Substitutions in a nanobody against a ubiquitin-like domain-containing protein

The target is a ubiquitin-like domain-containing protein from Macrostomum lignano.

Target sequence: MKLTILYLSKKTAIECTEDSYELLATKVAQEIGVPIAYQKLIYKGKSLHPGSLTEQGLKNNEKVMLIGSKAMDQSEADALSSIESIEKSIADLEIRLEIIREEFSDYSQGFVPTDLRHVFLRALTKRAASITSDAESCRSSLVALLGRSTSEFANRIRERRRNSLKLLDSLQAKAESLLADLLDDDEQATNSEAEDCTLD

Starting nanobody, numbered sequentially along the chain: QVQLQESGGGLVQAGGSLRLSCAASGSISSRSIMGWYRQAPGKEREQVAGILPGGSTFYADSVKGRFTISRDNDTVYLQMNSLKPEDTAVYYCAAYPLRGGGSYGSESYWGQGTQVTVSS

Predicted complex (target, then binder):
């Protein structure tokens, strides 16, 4: 069965050796570059569906309209790469914050020598503030990630963006609470008279 | 039980350099404070430099800009440049494991010390 596929302003001849929607969809993906999941094949105003093409009324030498986006143009690949990078950055921030919280717990339980307490607290405060700053950078990147596309690809990226924003909200709330606790203890530590060293 | 051993001390002329090393006999948690102290004759032991679990370093004001601390796993180094006669002291390595290793209260491990003598 020989068919002409209309895609945008182009015509592509496709030959199906079997009476199968699935084979047609596969050849369309290979030759035109629209993935099977994104294809809408329209024949005489009706969407084709899996199964026999001739039972759906399709005849040799007829035209079928293709609607759909190609798998991943450069813009979509860039968006996917960006969201993956941001997700990794958020996971790293979560790990870094947990480490700081564990070290602050060690400090609170008296495991830091008295003469090192002020430099230790200032180092934790600096690291916690860096997490807040990096989280804001991640948030800005997420806000800028997608335009107004309505494709299924864009919807999936938008969902991941929404999930990442929720994680950042939780992370930033934890970091801000930690910073408040660190500042209270730093005031008590700086009232100590044993300050001979400074953080580099 | 961890033992610390300093090396690299000796006699040097003013303006010279030395590099101290401190090796541990066993594994020390990466979540530990490591550092250097010194004691000159007739003086109290004083903090020289340290490195915190996050990699942050700190220095006594008297050595800042001249000394550099670094860490590679369980070994800590002190690069001492532009040495002055007042840097003459016994230098001690110290390690303070944070609570992740199963001990109670603050713990410290100390080396035996290495002599540094800076001549005029």

Every structure and every effect on binding here is computed from a model's assessment of the interface, and none is measured.

1. What happens when the starting nanobody takes G54V in CDR2 and G105L in CDR3? Prediction: the modelled interaction gets much weaker. The binder's G54 only grazes target R127, as G105 does target F111, yet with the larger residues the model cannot place the nanobody reliably. Those light contacts do not explain the loss, though either loop may need glycine's small size or flexibility. The starting design remains the current lead.

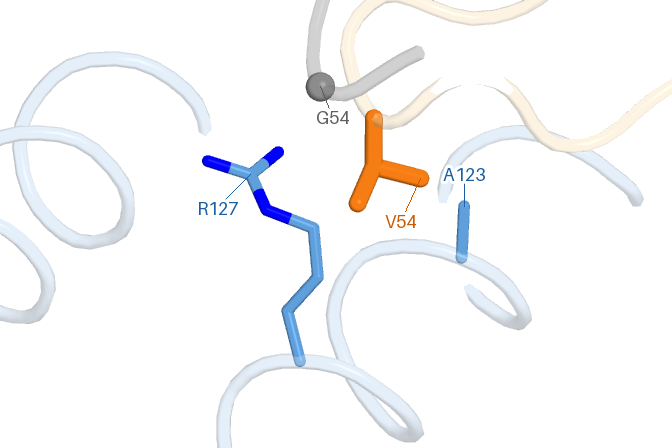
G54V beside target A123 and R127, with the old side chain in gray, the new one in orange and target residues in blue. Dashes in these pictures mark polar contacts in a single prediction; the text counts only contacts that most of the models share.

2. How does a candidate with S32T, L52F and Y104R, one in each CDR, fare? Prediction: computed affinity stays about the same. Binder position 32 has no lasting contact either way. F52 extends the leucine's contact with target F120 to V119 and A123, while R104 rests against target F111 and hydrogen-bonds to the backbone of Q109. However, the binder's I33 loses touch with F120, which may offset these gains. The substitutions are not kept.

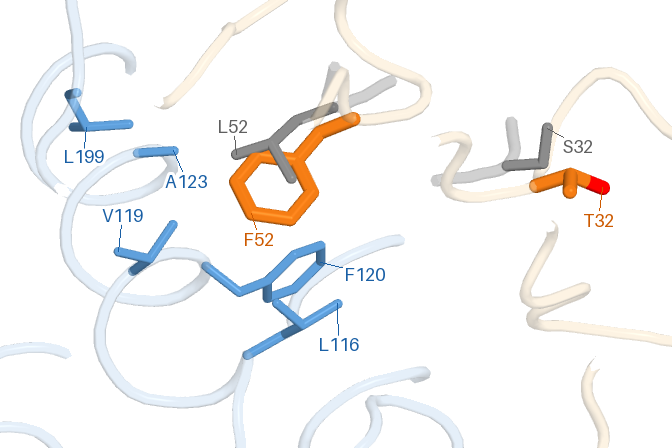
L52F and S32T, shown with target L116, V119, F120, A123 and L199.

3. What does T57V in CDR2 do on its own? Prediction: it is expected to boost binding. Threonine and valine both make a backbone-to-backbone hydrogen bond with target D200, and valine also nestles against that residue. The two side chains are nearly the same shape, so trading a hydroxyl for a methyl probably improves the fit without disturbing the backbone pairing. This candidate becomes the current lead.

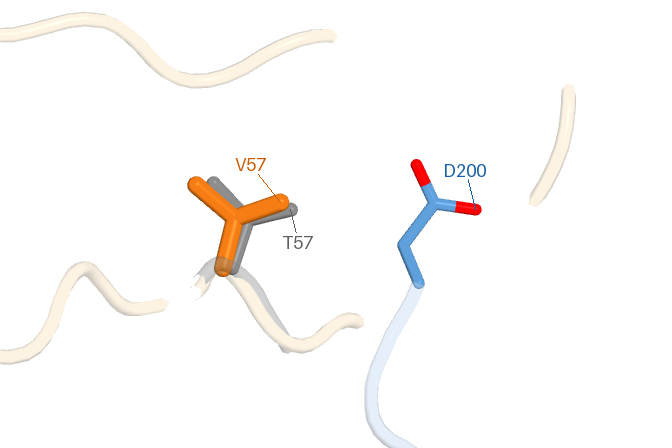
T57V next to target D200.

4. What about Y59D, two residues further along CDR2? Prediction: modelled affinity decreases sharply. The binder's Y59 pairs its backbone with that of target T198 and lies against D200. With aspartate there, no dependable complex emerges. A likely reason is that the substitution removes a broad ring and puts a negative charge beside the acidic D200. The current lead is unchanged.

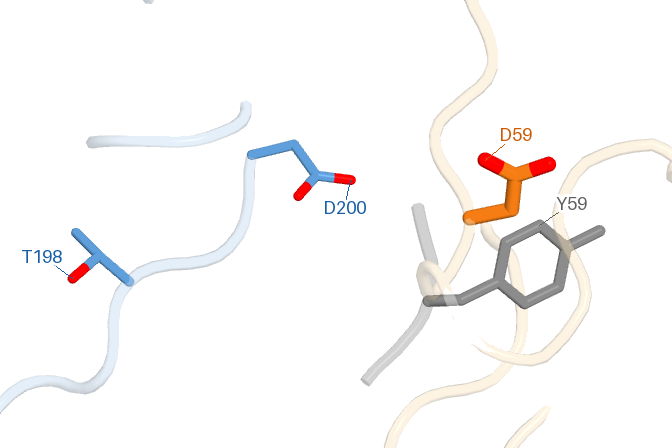
Y59D with target T198 and D200.

5. How do P53I in CDR2 and L98I and G105S in CDR3 act together? Prediction: they are expected to diminish binding greatly, leaving the nanobody's position uncertain. In the current lead, L98 sits among target D106, F111, V112 and F120, whereas P53 and G105 only skim the surface. Isoleucine branches closer to the backbone than leucine and may fit that site poorly, but replacing a proline or a glycine can also reshape a loop. None of the three is carried forward.

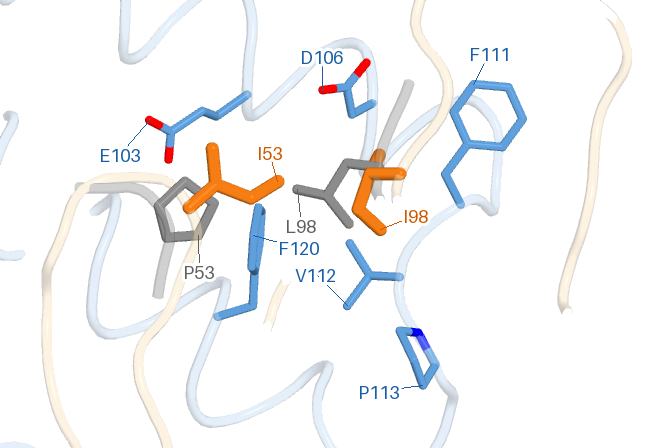
L98I and P53I among target E103, D106, F111, V112, P113 and F120.

6. What is the effect of R31Y in CDR1? Prediction: the modelled interaction gets far weaker. The binder's R31 forms salt bridges with E102 and D106 on a target helix. Tyrosine is uncharged and cannot replace them, and the model no longer settles on a binding arrangement. Since this substitution comes alone, it suggests that arginine's pairing with the acidic patch helps anchor the nanobody. R31 stays.

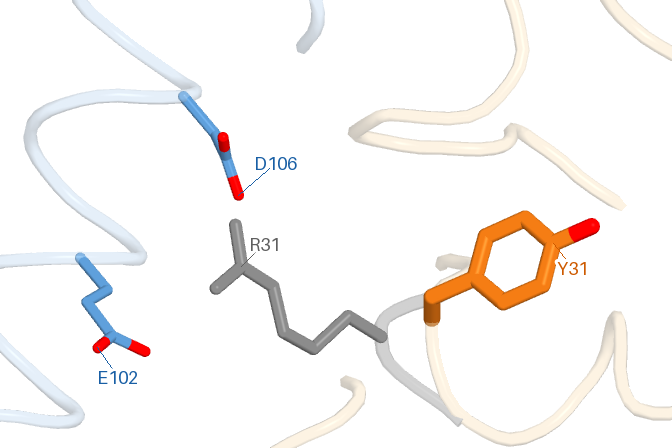
R31Y beside target E102 and D106.

7. What follows from I33N in CDR1 with L52V and V57M in CDR2? Prediction: computed affinity decreases steeply, and the docking becomes unreliable. In the current lead, I33 touches target L116 and F120, L52 also meets F120, and V57 lies against D200. A polar asparagine and a shorter valine plausibly cover the greasy helix face less well, although the longer methionine could contribute too. The candidate is set aside.

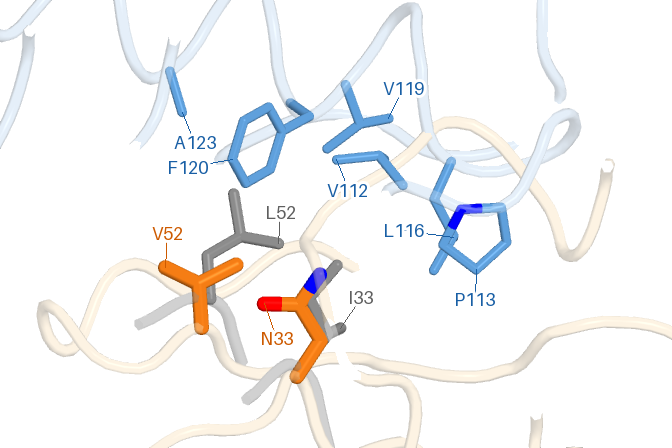
I33N and L52V, laid onto the earlier design's pose, with target V112, P113, L116, V119, F120 and A123.

8. What do F58Y in CDR2 and R99P and G102R in CDR3 bring? Prediction: the modelled interaction gets stronger. Y58 keeps the phenylalanine's contacts with target L116, V119, C197 and L199. P99 gives up the arginine's salt bridge to target D106 and leans on F111, while R102 finds no steady partner. Elsewhere in the binder, the G100 backbone gains a hydrogen bond to D106 and framework Q47 gains one to the backbone of target D115, though L98 loses contact with D106 and V112. Proline may hold CDR3 in a useful shape, but no single substitution can take the credit. All three enter the current lead.

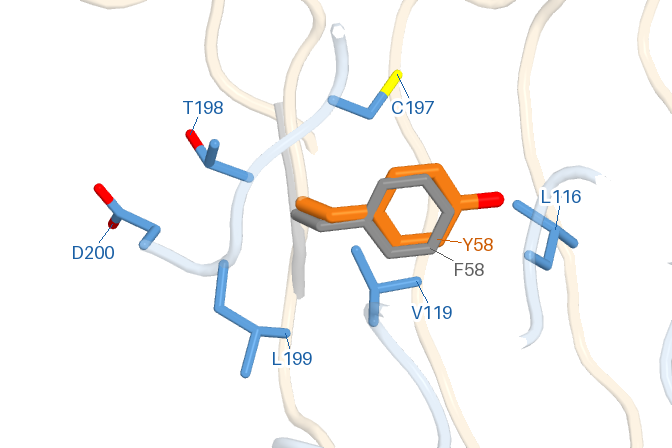
F58Y with target L116, V119 and C197 through D200.

9. How does the current lead respond to I33T in CDR1 plus Y58L and Y59F in CDR2? Prediction: binding is expected to diminish greatly, and the model finds no convincing placement. Each substitution trims an interface side chain. I33 covers target L116 and F120, Y58 spans that helix and the target's tail at C197 and L199, and Y59 lies against D200. Lost surface coverage is a reasonable explanation, though the effects cannot be separated. The candidate is dropped.

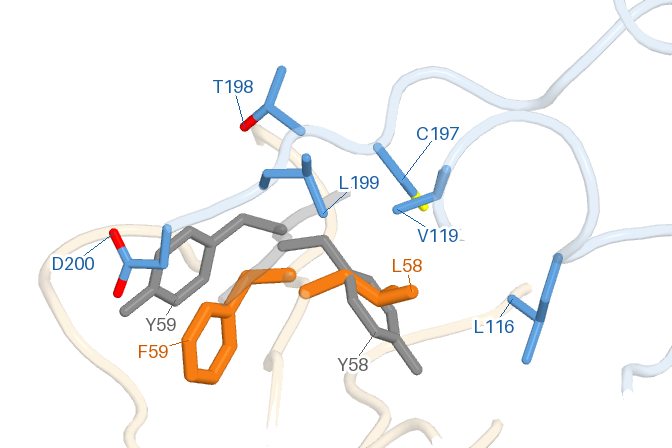
Y58L and Y59F near target L116, V119 and C197 through D200.

10. What happens with Y96F and S108Y, at opposite ends of CDR3? Prediction: computed affinity increases. F96 touches target P113 and L116 just as the tyrosine does. Where S108 has no stable contact, Y108 reaches target P113 and hydrogen-bonds to the backbone of F111. The binder's L98 also regains D106 and V112, and its R102 backbone bonds to target Q109, while R31 loses its salt bridge to D106. Aromatic rings sit well against proline, so Y108 is a plausible contributor, but it is not tested alone. Both substitutions join the current lead.

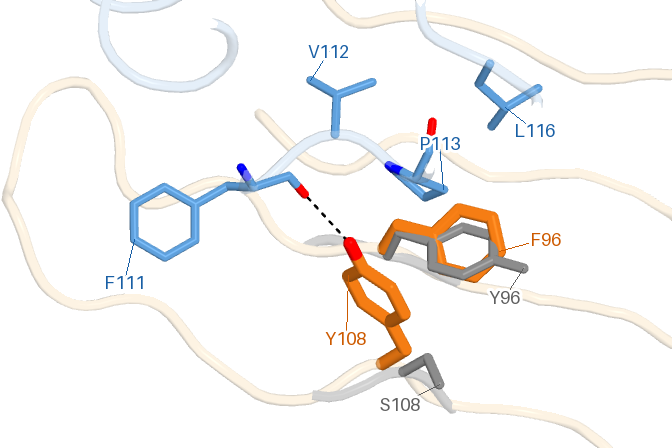
Y96F and S108Y with target F111, V112, P113 and L116.

11. What does L98F alone do in CDR3? Prediction: the modelled interaction gets weaker. Phenylalanine still meets target D106, F111 and V112, but exchanges F120 for P113. Its binder neighbors are disturbed as well: P99 comes away from D106 and F111, and G100 loses its backbone hydrogen bond to D106. The rigid ring seems to displace a loop that leucine fits, so L98 is retained.

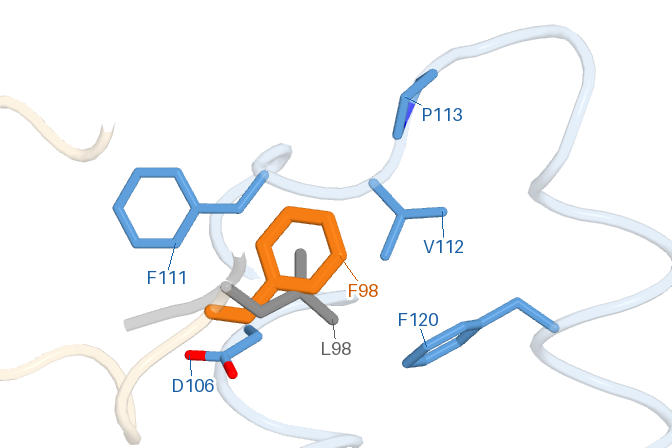
L98F among target D106, F111, V112, P113 and F120.

12. How about Y58W in CDR2 with G100V and S103K in CDR3? Prediction: modelled affinity decreases sharply, with no trustworthy structure for the complex. Tryptophan may crowd the space Y58 fills between the target's helix and tail. Valine could strain the backbone through which G100 bonds to target D106, while S103 only brushes target Q109 and F111. Which change matters most is unresolved, and the current lead stands.

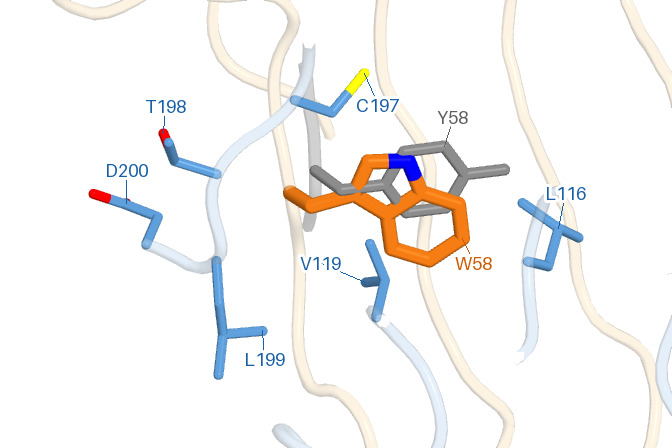
Y58W beside target L116, V119 and C197 through D200.

13. What if Y58F restores the original CDR2 residue, alongside L98T in CDR3? Prediction: the pair is expected to diminish binding greatly. F58 holds on to target L116, V119 and C197 but loses L199. The small, polar T98 gives up the leucine's contacts with target F111, V112 and F120 and hardly reaches D106. The binder's Q47 and G100 lose their hydrogen bonds to D115 and D106 respectively, although R31 recovers its salt bridge to D106. Losing the hydrophobic contacts of position 98 probably accounts for part of the decline. Neither substitution is kept.

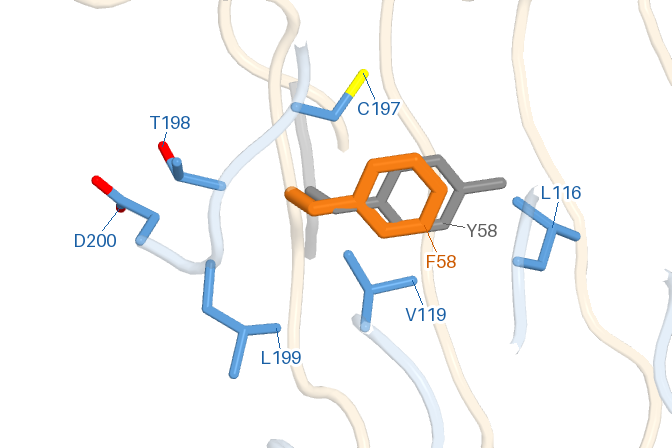
Y58F with target L116, V119 and C197 through D200.

14. What comes of G54D, Y58F and Y59S, all in CDR2? Prediction: the modelled interaction gets much weaker. D54 gains a salt bridge to target R127, F58 keeps the tyrosine's partners, and S59 preserves the backbone pairing with target T198 while hydrogen-bonding to D200. The binder's K64 even adds a salt bridge to D200. On the other hand, the ring at position 59 is gone and binder Q47 detaches from target D115. The contacts do not clearly explain so large a drop, though exposed polar bonds often add little because water competes for them. The current lead holds.

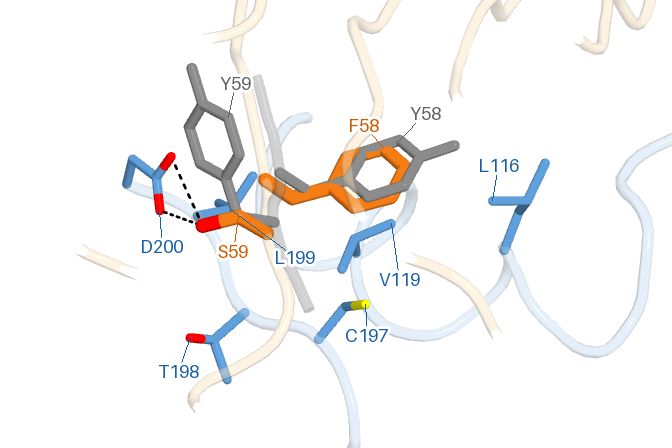
Y58F and Y59S near target L116, V119 and C197 through D200.

15. How does Y58W fare when combined with P99L and Y104P in CDR3? Prediction: computed affinity decreases steeply. W58 reaches the same target residues as tyrosine, L99 touches target F111 and bonds through its backbone to D106, and P104 loses a faint contact with F111. Further away, binder Q47 sits less snugly against target D115, and binder P53 loses F120 and its hydrogen bond to R127. A bulkier ring or the relocated proline may unsettle the wider fit, but these modest changes explain the result only partly. The candidate is not taken up.

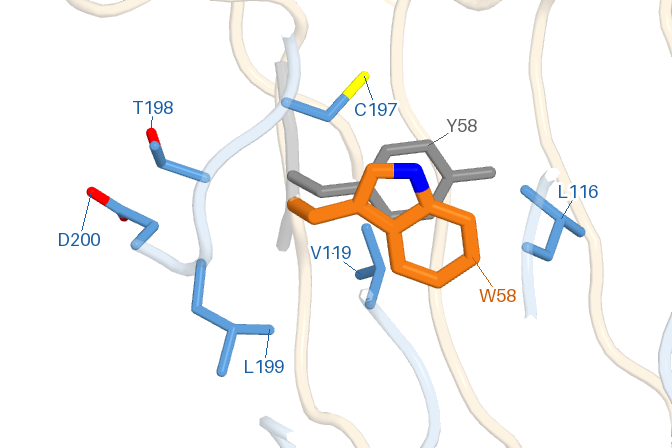
Y58W shown with target L116, V119 and C197 through D200.

16. What do Y58R and Y59W in CDR2 do with G105Q in CDR3? Prediction: binding is expected to diminish greatly, and the nanobody shifts on the target. R58 still touches target L116 and V119 but leaves C197 and L199 for D115. W59 loses the backbone pairing with target T198 and the contact with D200, and Q105 has no steady partner. The binder's I33 also slides from target L116 to V112. Release of the target's tail looks like a major cost, and the current lead stays in place.

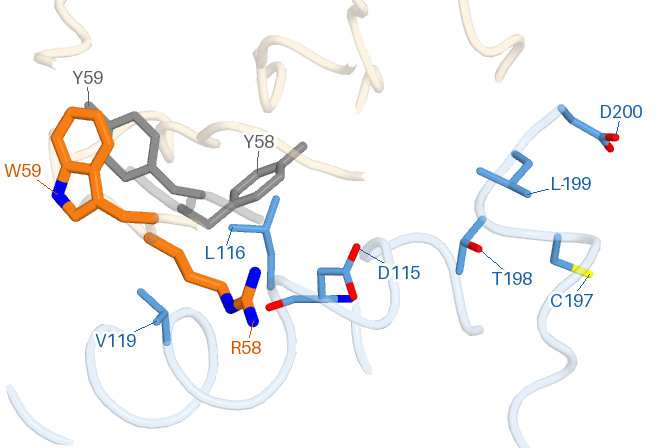
Y58R and Y59W with target D115, L116, V119 and C197 through D200.

17. What is the result of R31K, G54V and G101Y, one in each CDR? Prediction: the modelled interaction gets far weaker, and the binding geometry becomes uncertain. In the current lead, R31 forms a salt bridge with target E102, G54 grazes R127, and the G101 backbone bonds to D106. Lysine keeps the charge but has a different reach and bonding geometry, and both glycines give way to bulky residues. Any of these could be responsible, and none is kept.

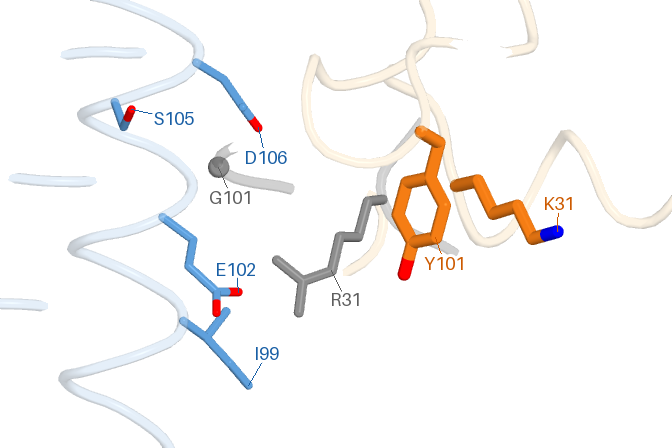
G101Y and R31K, laid onto the earlier design's pose, with target I99, E102, S105 and D106.

The best design overall is candidate 10, which carries T57V, F58Y, Y96F, R99P, G102R and S108Y. It is predicted to bind far more strongly than the starting nanobody, and its interface is modelled with confidence.

Final sequence: QVQLQESGGGLVQAGGSLRLSCAASGSISSRSIMGWYRQAPGKEREQVAGILPGGSVYYADSVKGRFTISRDNDTVYLQMNSLKPEDTAVYYCAAFPLPGGRSYGSEYYWGQGTQVTVSS

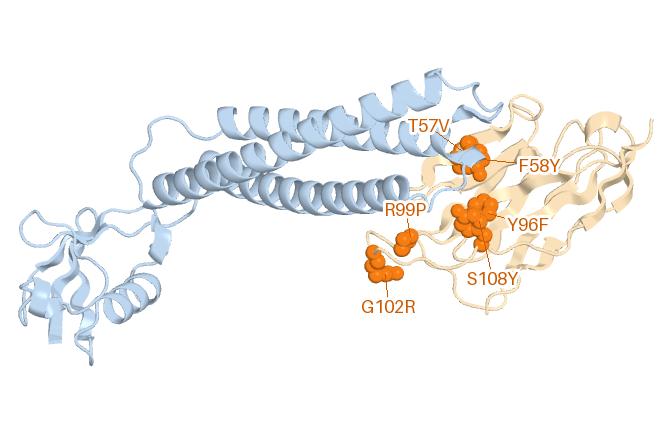
The whole final complex, with the target in pale blue, the binder in pale orange and the side chains that differ from the start as orange spheres.

What does this target want from a binder? The predictions favor hydrophobic cover for target F111, V112, P113, L116, V119 and F120, supplied by the binder's I33, L52, P53, Y58, F96, L98, P99 and Y108. Shape appears to matter as much as greasiness: leucine does better than phenylalanine at 98, whereas a candidate with phenylalanine at 52 fares about the same as one with leucine.

Along the target's tail, from D196 to D200, the predictions favor backbone pairing through binder positions 57, 59 and 61, with valine at 57 and tyrosines at 58 and 59. Around these, they favor arginine at 31 facing target E102, framework Y37 and Q47 hydrogen-bonding to target D115, and glycines at 100 and 101 offering their backbones to target D106.

The clearest substitutions to avoid are R31Y, Y59D and L98F, each predicted to diminish binding on its own. With less certainty, since they appear only in combinations, the predictions also disfavor polar residues at 33 or 98, other replacements for the tyrosines at 58 and 59, and larger residues in place of the glycines at 54, 100, 101 and 105.